Residue replacements in a nanobody directed at an actinomycete sigma factor

The target was a sigma factor from Actinomycetes, possibly a single domain of it. Sigma factors direct bacterial RNA polymerase to promoters.

Target sequence: MSDHATNPATEAFVAHRNLPCTVAYEMLGSAADAEDVLQETWLRWVKADLGQVRDQRAYLVRITIRQSLDRLRTIT

Starting nanobody: QVQLVESGGGLVQAGASLRLSCAASGSTALISGNPGGWYRQAPGKQRELVAAITSSGRSTNYADSVKGRFTISRDRAKNMVYLQMNSLKPEDTAVYYCNFILIRLSDIPPSWGQGTQVTVSS

This is the structural model for those sequences.
Amino acid sequence: MSDHATNPATEAFVAHRNLPCTVAYEMLGSAADAEDVLQETWLRWVKADLGQVRDQRAYLVRITIRQSLDRLRTIT
Amino acid sequence: QVQLVESGGGLVQAGASLRLSCAASGSTALISGNPGGWYRQAPGKQRELVAAITSSGRSTNYADSVKGRFTISRDRAKNMVYLQMNSLKPEDTAVYYCNFILIRLSDIPPSWGQGTQVTVSS
């Protein structure tokens, strides 16, 4: 366990971070845009009531897709 | 490694404003590559995230208790993170800390700074 600014939500995000990284890069085709989406996904993730989430990986992917779609609408 | 120095706290009356500053130094990749955050810890409570800002500065998020009153910002060139606190309430009394949230693979999380005390009297 880290004794720094880590909390359970961030630990869960980091444990699954390959999923949002892969999804964002595949949808956006740009490492810079994918990095922004990854951080925006984290912002939404830490505000979520994760106790009400049955499948955290699926939920994380859903947030990532939404943030990626929002980004695509801005850059089209 | 990253060193963090918080400043700008003080004793103020309810309704007042304060601007907190966080000077970060050390690993440029860690500082510029991760979201920045302001946290607070009141006596007997756990440290809680109050506000966060992406490394690019384009996106922010806030705890519900401070939304509309607090504004996080950053100066990438100076490695500074700021928290503008308006309409302060006694419930905002806490030690405020800044840090960076390691969402990228990094083996060395920053140590917490000493923080800056904010005390809001009624």

The site was a largely helical surface where the target's hydrophobic Phe13, Leu38, Trp42 and Leu43 lay among the polar Arg17, Glu35, Gln39, Glu40 and Lys47. Numbering is sequential along each chain and follows no antibody scheme. All structures and binding effects described here were computed, and none has been tested experimentally. Each trial was built on, and compared with, the best design so far, called the current lead.

Trial 1 introduced Ser111Val in CDR3, where the serine had no stable contact with the target. Predicted affinity was essentially unchanged, and the starting design remained the current lead. The valine packed against target His4, but this peripheral contact apparently added little.

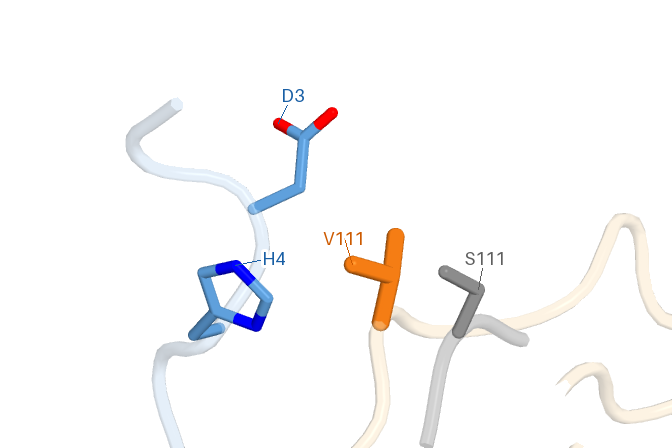
Ser111Val near target Asp3 and His4, with the old side chain in gray, the new one in orange and target residues in blue. Only one of the repeated predictions is pictured each time, with dashes for its possible hydrogen bonds; only those that persist from model to model count as bonds in the text.

Trial 2 combined Gly33Lys in CDR1 with Asn61Gly in CDR2. The glycine's backbone had hydrogen-bonded to target Gln39, while the asparagine had bonded to the backbone of target Leu43 and packed against Leu43 and Lys47. Predicted affinity increased, and both replacements were carried forward. Lys33 kept the backbone bond, Gly61 only grazed Leu43, and binder Ile103 lost a backbone bond to target Arg17. These contacts did not explain the gain.

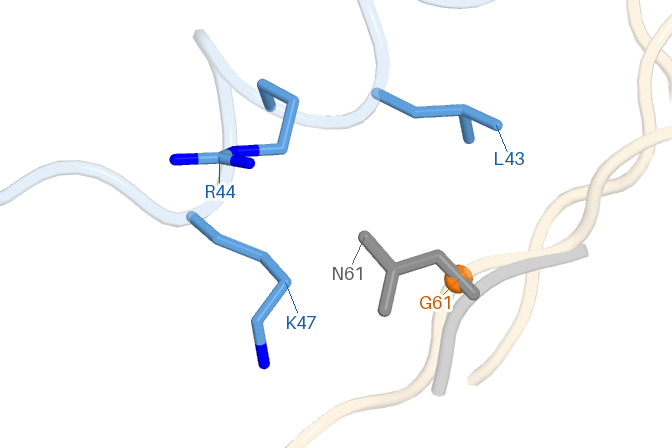
Asn61Gly beside target Leu43, Arg44 and Lys47.

Trial 3 paired Pro35Glu in CDR1 with Ser55Glu in CDR2. The proline had rested on target Gln39 and Trp42, and the serine had hydrogen-bonded to Gln39 through both backbone and side chain. Predicted affinity decreased sharply, and the pair was rejected. No reliable binding arrangement emerged. Placing carboxylates near the target's acidic Glu35 and Asp36 may have been unfavorable, although the two effects could not be separated.

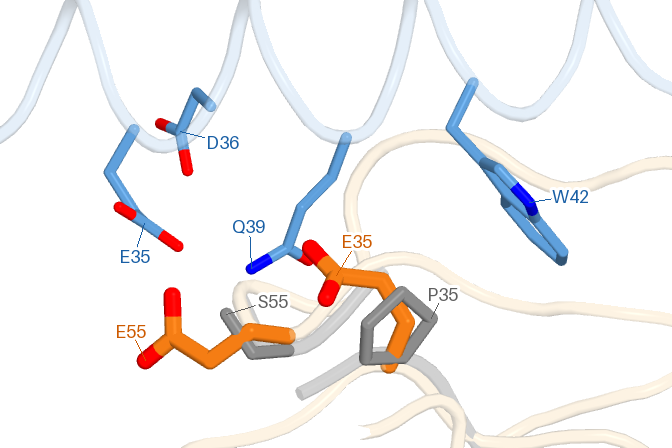
Pro35Glu and Ser55Glu laid onto the earlier design's pose, with target Glu35, Asp36, Gln39 and Trp42.

Trial 4 tested Leu102Ala in CDR3, where the leucine had only brushed target Thr10 and Val14. Predicted affinity increased, making this variant the current lead. The nanobody repositioned, and the Ala102 backbone hydrogen-bonded to target Arg17. In the framework, Tyr39 now packed on target Asn7 and bonded to Thr10, while Leu49 met target Val46. Some packing was lost, including that of binder Ile103 on target Trp42. Removing bulk probably let the framework settle against the target.

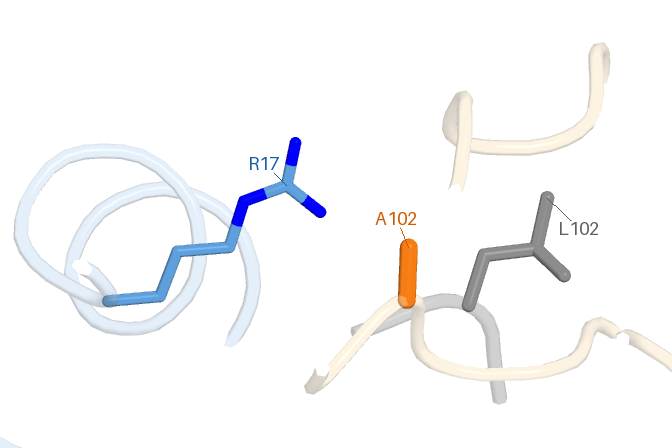
Leu102Ala with target Arg17.

Trial 5 made the reversion Lys33Gly, at a residue that bonded to target Gln39 through its backbone. There was no appreciable change in predicted affinity, so Lys33 stayed. Glycine made the same bond, and framework Arg47 gained one to the backbone of target Ala5. The lysine side chain therefore seemed dispensable in this background.

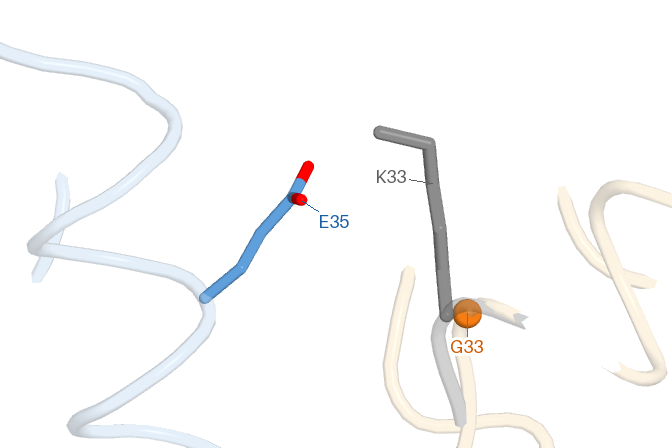
Lys33Gly near target Glu35.

Trial 6 joined Gly36Ser, in CDR1, to Ile101Leu, in CDR3. The glycine had lain at the fringe of target Trp42, and the isoleucine had packed against it. A large decrease in predicted affinity ruled out the pair. Ser36 remained marginal and Leu101 touched target Thr10 as well as Trp42, but binder Tyr39 lost its hold on Asn7 and Thr10, and Ala102 lost its bond to Arg17. Either replacement could have disturbed the seating of the nanobody.

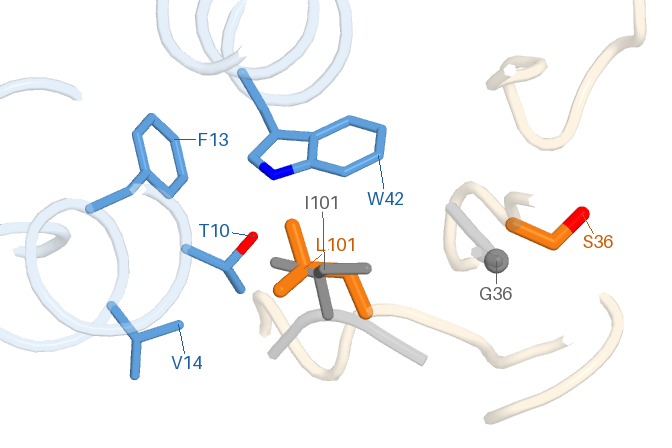
Ile101Leu and Gly36Ser with target Thr10, Phe13, Val14 and Trp42.

Trial 7 combined Gly36Ile with Ser59Phe in CDR2. The glycine had made only glancing contact with target Trp42, and the serine had hydrogen-bonded to target Glu40. Predicted affinity decreased steeply, and neither was kept. The complex could not be modeled with confidence. Phenylalanine lacks the serine's hydroxyl, and isoleucine needs far more room than glycine, so either might have been responsible.

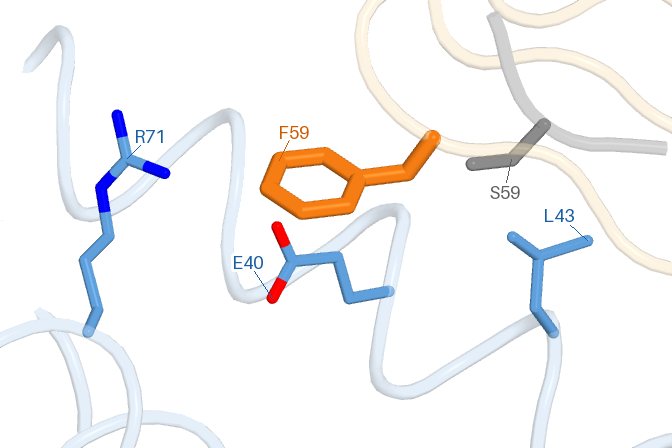
Ser59Phe with target Glu40, Leu43 and Arg71.

In trial 8, Ile101Leu was accompanied by Leu105Tyr, also in CDR3. Ile101 had packed on target Trp42, and Leu105 had lain across target Arg17, Asn18 and Cys21. The variant was set aside after predicted affinity decreased. Leu101 touched target Thr10 and Trp42, whereas Tyr105 retained only Arg17. The binder shifted, losing the framework contacts of Tyr39 and of Leu49. The rigid ring may have fitted its patch less well than leucine, but its effect was not isolated.

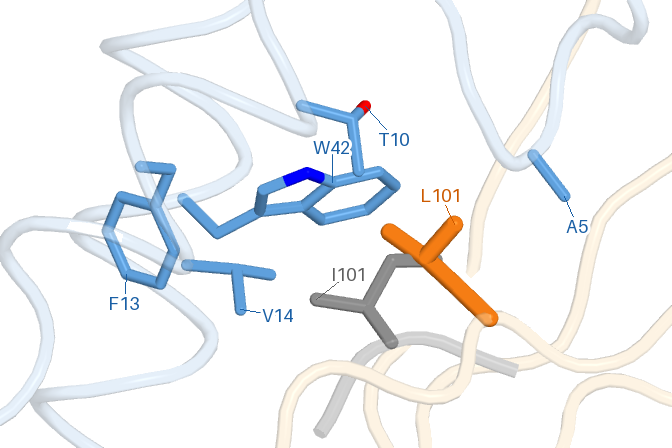
Ile101Leu with target Ala5, Thr10, Phe13, Val14 and Trp42.

Trial 9 examined Ile101Leu alone, changing the branching of the side chain that met target Trp42. Predicted affinity decreased, and isoleucine was retained. Leucine still packed on Trp42, yet binder Tyr39 again lost target Asn7 and Thr10, and Arg104 no longer packed on target Glu35. Because the two residues are isomers, shape was the likely cause: branching close to the backbone may help hold CDR3 in a suitable position.

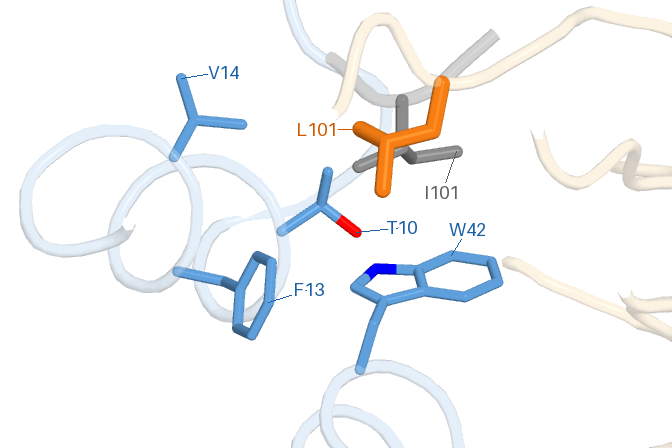
Ile101Leu with target Thr10, Phe13, Val14 and Trp42.

Trial 10 paired Ser55Thr with Asp107Pro in CDR3. The serine had hydrogen-bonded to target Gln39, and the aspartate's backbone to target Arg17. Predicted affinity decreased markedly, leaving the current lead in place. Thr55 preserved the Gln39 bonds, but Pro107 made no lasting contact, and the binder moved, giving up the Tyr39 and Leu49 contacts. Proline restricts the backbone and may have reshaped the loop, though threonine's extra methyl group could also have contributed.

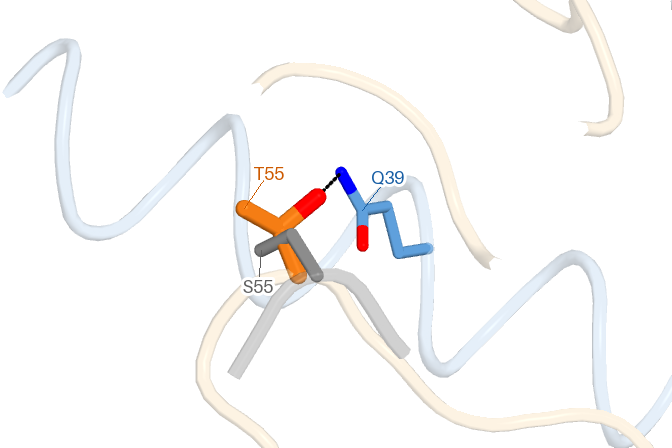
Ser55Thr with target Gln39.

Trial 11 introduced Ala102Gln at the CDR3 residue whose backbone bonded to target Arg17. The result was a decrease in predicted affinity, so alanine stayed. Glutamine merely skimmed target Thr6, Thr10 and Val14. The nanobody shifted, and a salt bridge from its Arg58 to target Asp36 came with the loss of the Tyr39 and Leu49 contacts. Since both leucine and glutamine fared worse than alanine, size probably mattered more than polarity here.

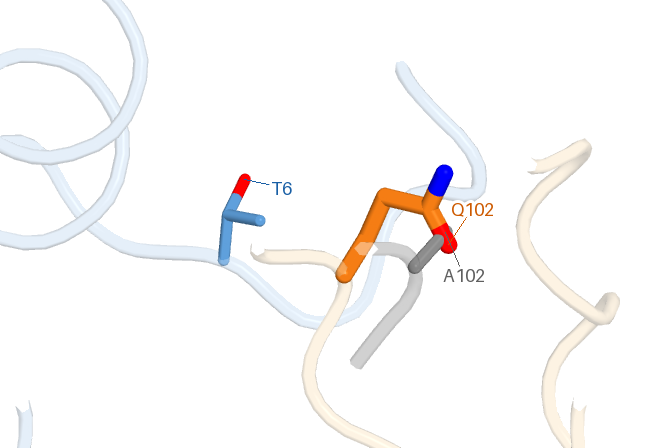
Ala102Gln near target Thr6, with the old binder laid onto the new pose.

Trial 12 combined Thr28Ser in CDR1 with the reversion Gly61Asn. The threonine had no persistent target contact, and the glycine had been only just within reach of target Lys47. Predicted affinity increased, and both entered the current lead. Ser28 stayed off the interface, while Asn61 again bonded to the target Leu43 backbone and packed on Leu43 and Lys47. Framework Gln41 and Arg47 gained bonds to the backbones of target His4 and Ala5, respectively, and the Tyr62 backbone bonded to target Lys47. These contacts plausibly helped, but Asn61 had also been removed in an improved variant, so its own contribution remained uncertain.

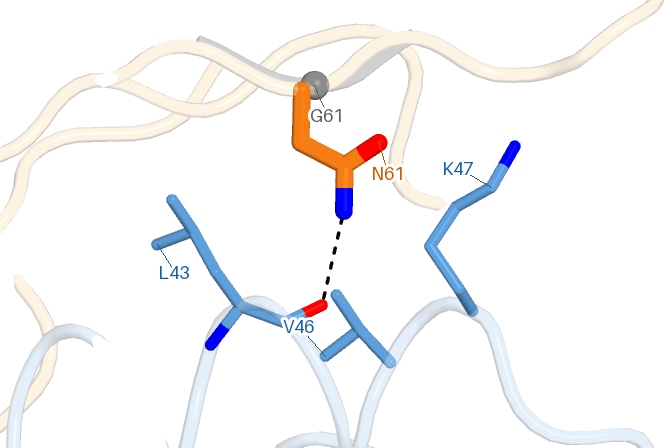
Gly61Asn with target Leu43, Val46 and Lys47.

Trial 13 made two CDR2 replacements, Ala52Val and Ser55Thr. The alanine had packed on target Trp42, and the serine had bonded to target Gln39. Predicted affinity decreased substantially, and both were discarded. The new residues kept those contacts, but the binder was displaced, and its Tyr39 and Gln41 lost their partners near the target's N terminus. Added bulk at either position may have tilted the nanobody.

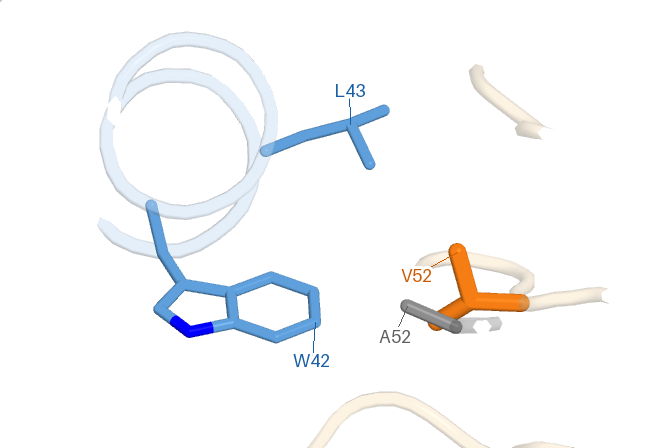
Ala52Val with target Trp42 and Leu43.

Trial 14 tested Leu30Gly in CDR1, where the leucine had no regular contact with the target. An increase in predicted affinity made this the current lead. Glycine made no stable contact either, and binder Ala102 lost its bond to target Arg17, so the contacts offered no explanation. Greater backbone freedom might have helped the loop adopt its bound shape.

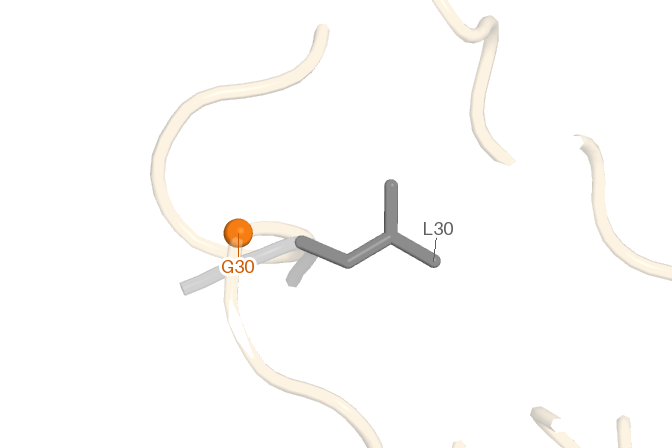
Leu30Gly, with no target residue close enough to be drawn.

Trial 15 combined Ile101Leu with Leu105Pro. Ile101 had packed on target Phe13 and Trp42, and Leu105 on target Arg17, Asn18 and Cys21. Predicted affinity decreased greatly, and the pair was dropped. Leu101 kept both aromatic partners, but Pro105 reached only Arg17. Framework Tyr39, Gln41 and Gln46 lost contacts with target Asn7, His4 and Pro8, respectively. Proline's shorter reach and constrained backbone probably added to the cost already seen for Leu101.

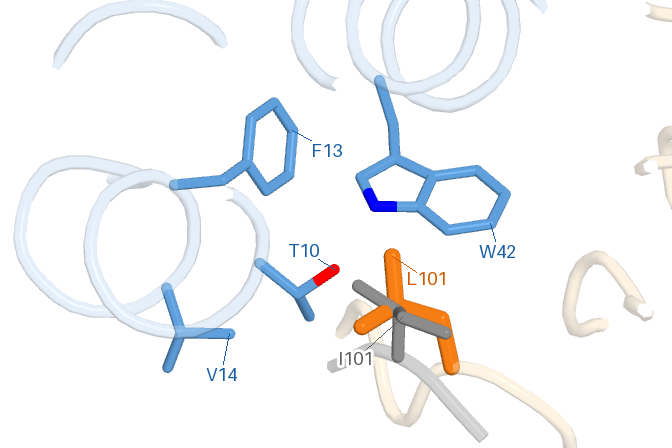
Ile101Leu with target Thr10, Phe13, Val14 and Trp42.

Trial 16 introduced Pro35Gly, removing the CDR1 ring that rested on target Gln39 and Trp42. The decrease in predicted affinity was large, and proline was kept. Glycine scarcely reached Gln39 and no longer met Trp42. The binder shifted, its Ser56 and Arg58 engaging target Asp36 and Arg71, respectively, while its Tyr39 and Gln41 contacts were lost. Proline probably supplied both a compact packing surface and loop rigidity.

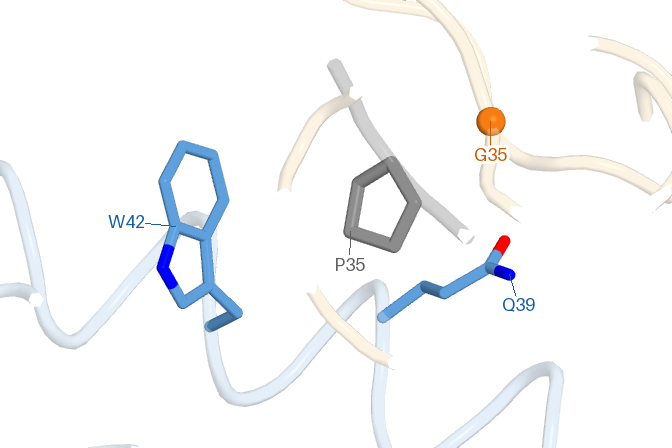
Pro35Gly with target Gln39 and Trp42.

Trial 17 paired Pro35Leu with Ile103Val in CDR3. The proline had packed on target Gln39 and Trp42, and the isoleucine on target Phe13, Leu38 and Gln39. Predicted affinity decreased strongly, and neither was adopted. Leu35 extended its packing to target Leu43, and Val103 exchanged Gln39 for Trp42, but the framework Tyr39 and Gln41 contacts again disappeared. Hydrophobicity alone seemed insufficient to preserve the fit, although neither replacement was tested separately.

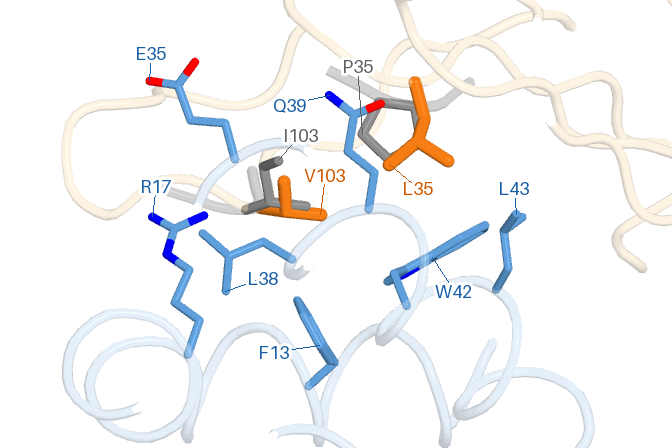
Ile103Val and Pro35Leu with target Phe13, Arg17, Glu35, Leu38, Gln39, Trp42 and Leu43.

The best design overall came from trial 14 and differed from the start by Thr28Ser, Leu30Gly, Gly33Lys and Leu102Ala. Its predicted affinity was much higher than that of the starting nanobody, and its interface was modeled with confidence.

Final nanobody: QVQLVESGGGLVQAGASLRLSCAASGSSAGISKNPGGWYRQAPGKQRELVAAITSSGRSTNYADSVKGRFTISRDRAKNMVYLQMNSLKPEDTAVYYCNFIAIRLSDIPPSWGQGTQVTVSS

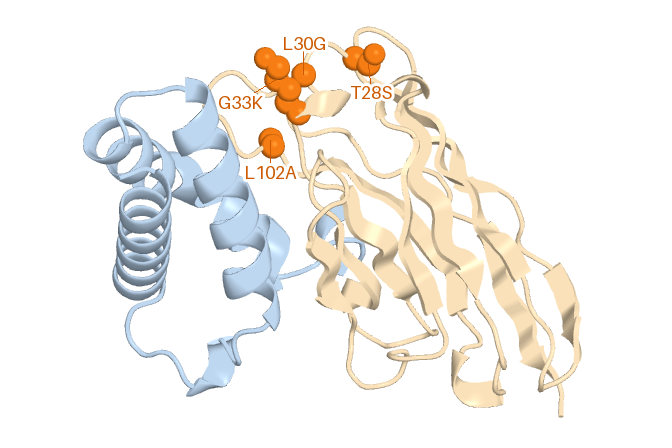
The final complex, with the target in pale blue, the binder in pale orange and side chains that differ from the start as orange spheres.

The predictions favored closely fitted nonpolar side chains at the center: binder Pro35 against target Gln39 and Trp42, Ile101 against Phe13 and Trp42, and Ile103 against Phe13, Leu38 and Gln39. Binder Leu105 covered target Arg17, Asn18 and Cys21. Around these, the best design used small hydroxyl side chains at 55 and 59 to bond with target Gln39 and Glu40, and Arg104 to pair with target Glu35. Alanine was preferred at 102 and glycine at 30, while the side chain at 33 appeared to matter little.

The predictions also favored seating the framework against the target's N-terminal segment, since every weaker variant that could be modeled reliably lost the packing of binder Tyr39 on target Asn7. The clearest changes to avoid were glycine at 35, leucine at 101 and longer side chains at 102. Added bulk at 36, 52, 55 or 59, glutamate or leucine at 35, valine at 103, tyrosine at 105 and proline at 105 or 107 were disfavored only as members of pairs, so their individual costs remained uncertain.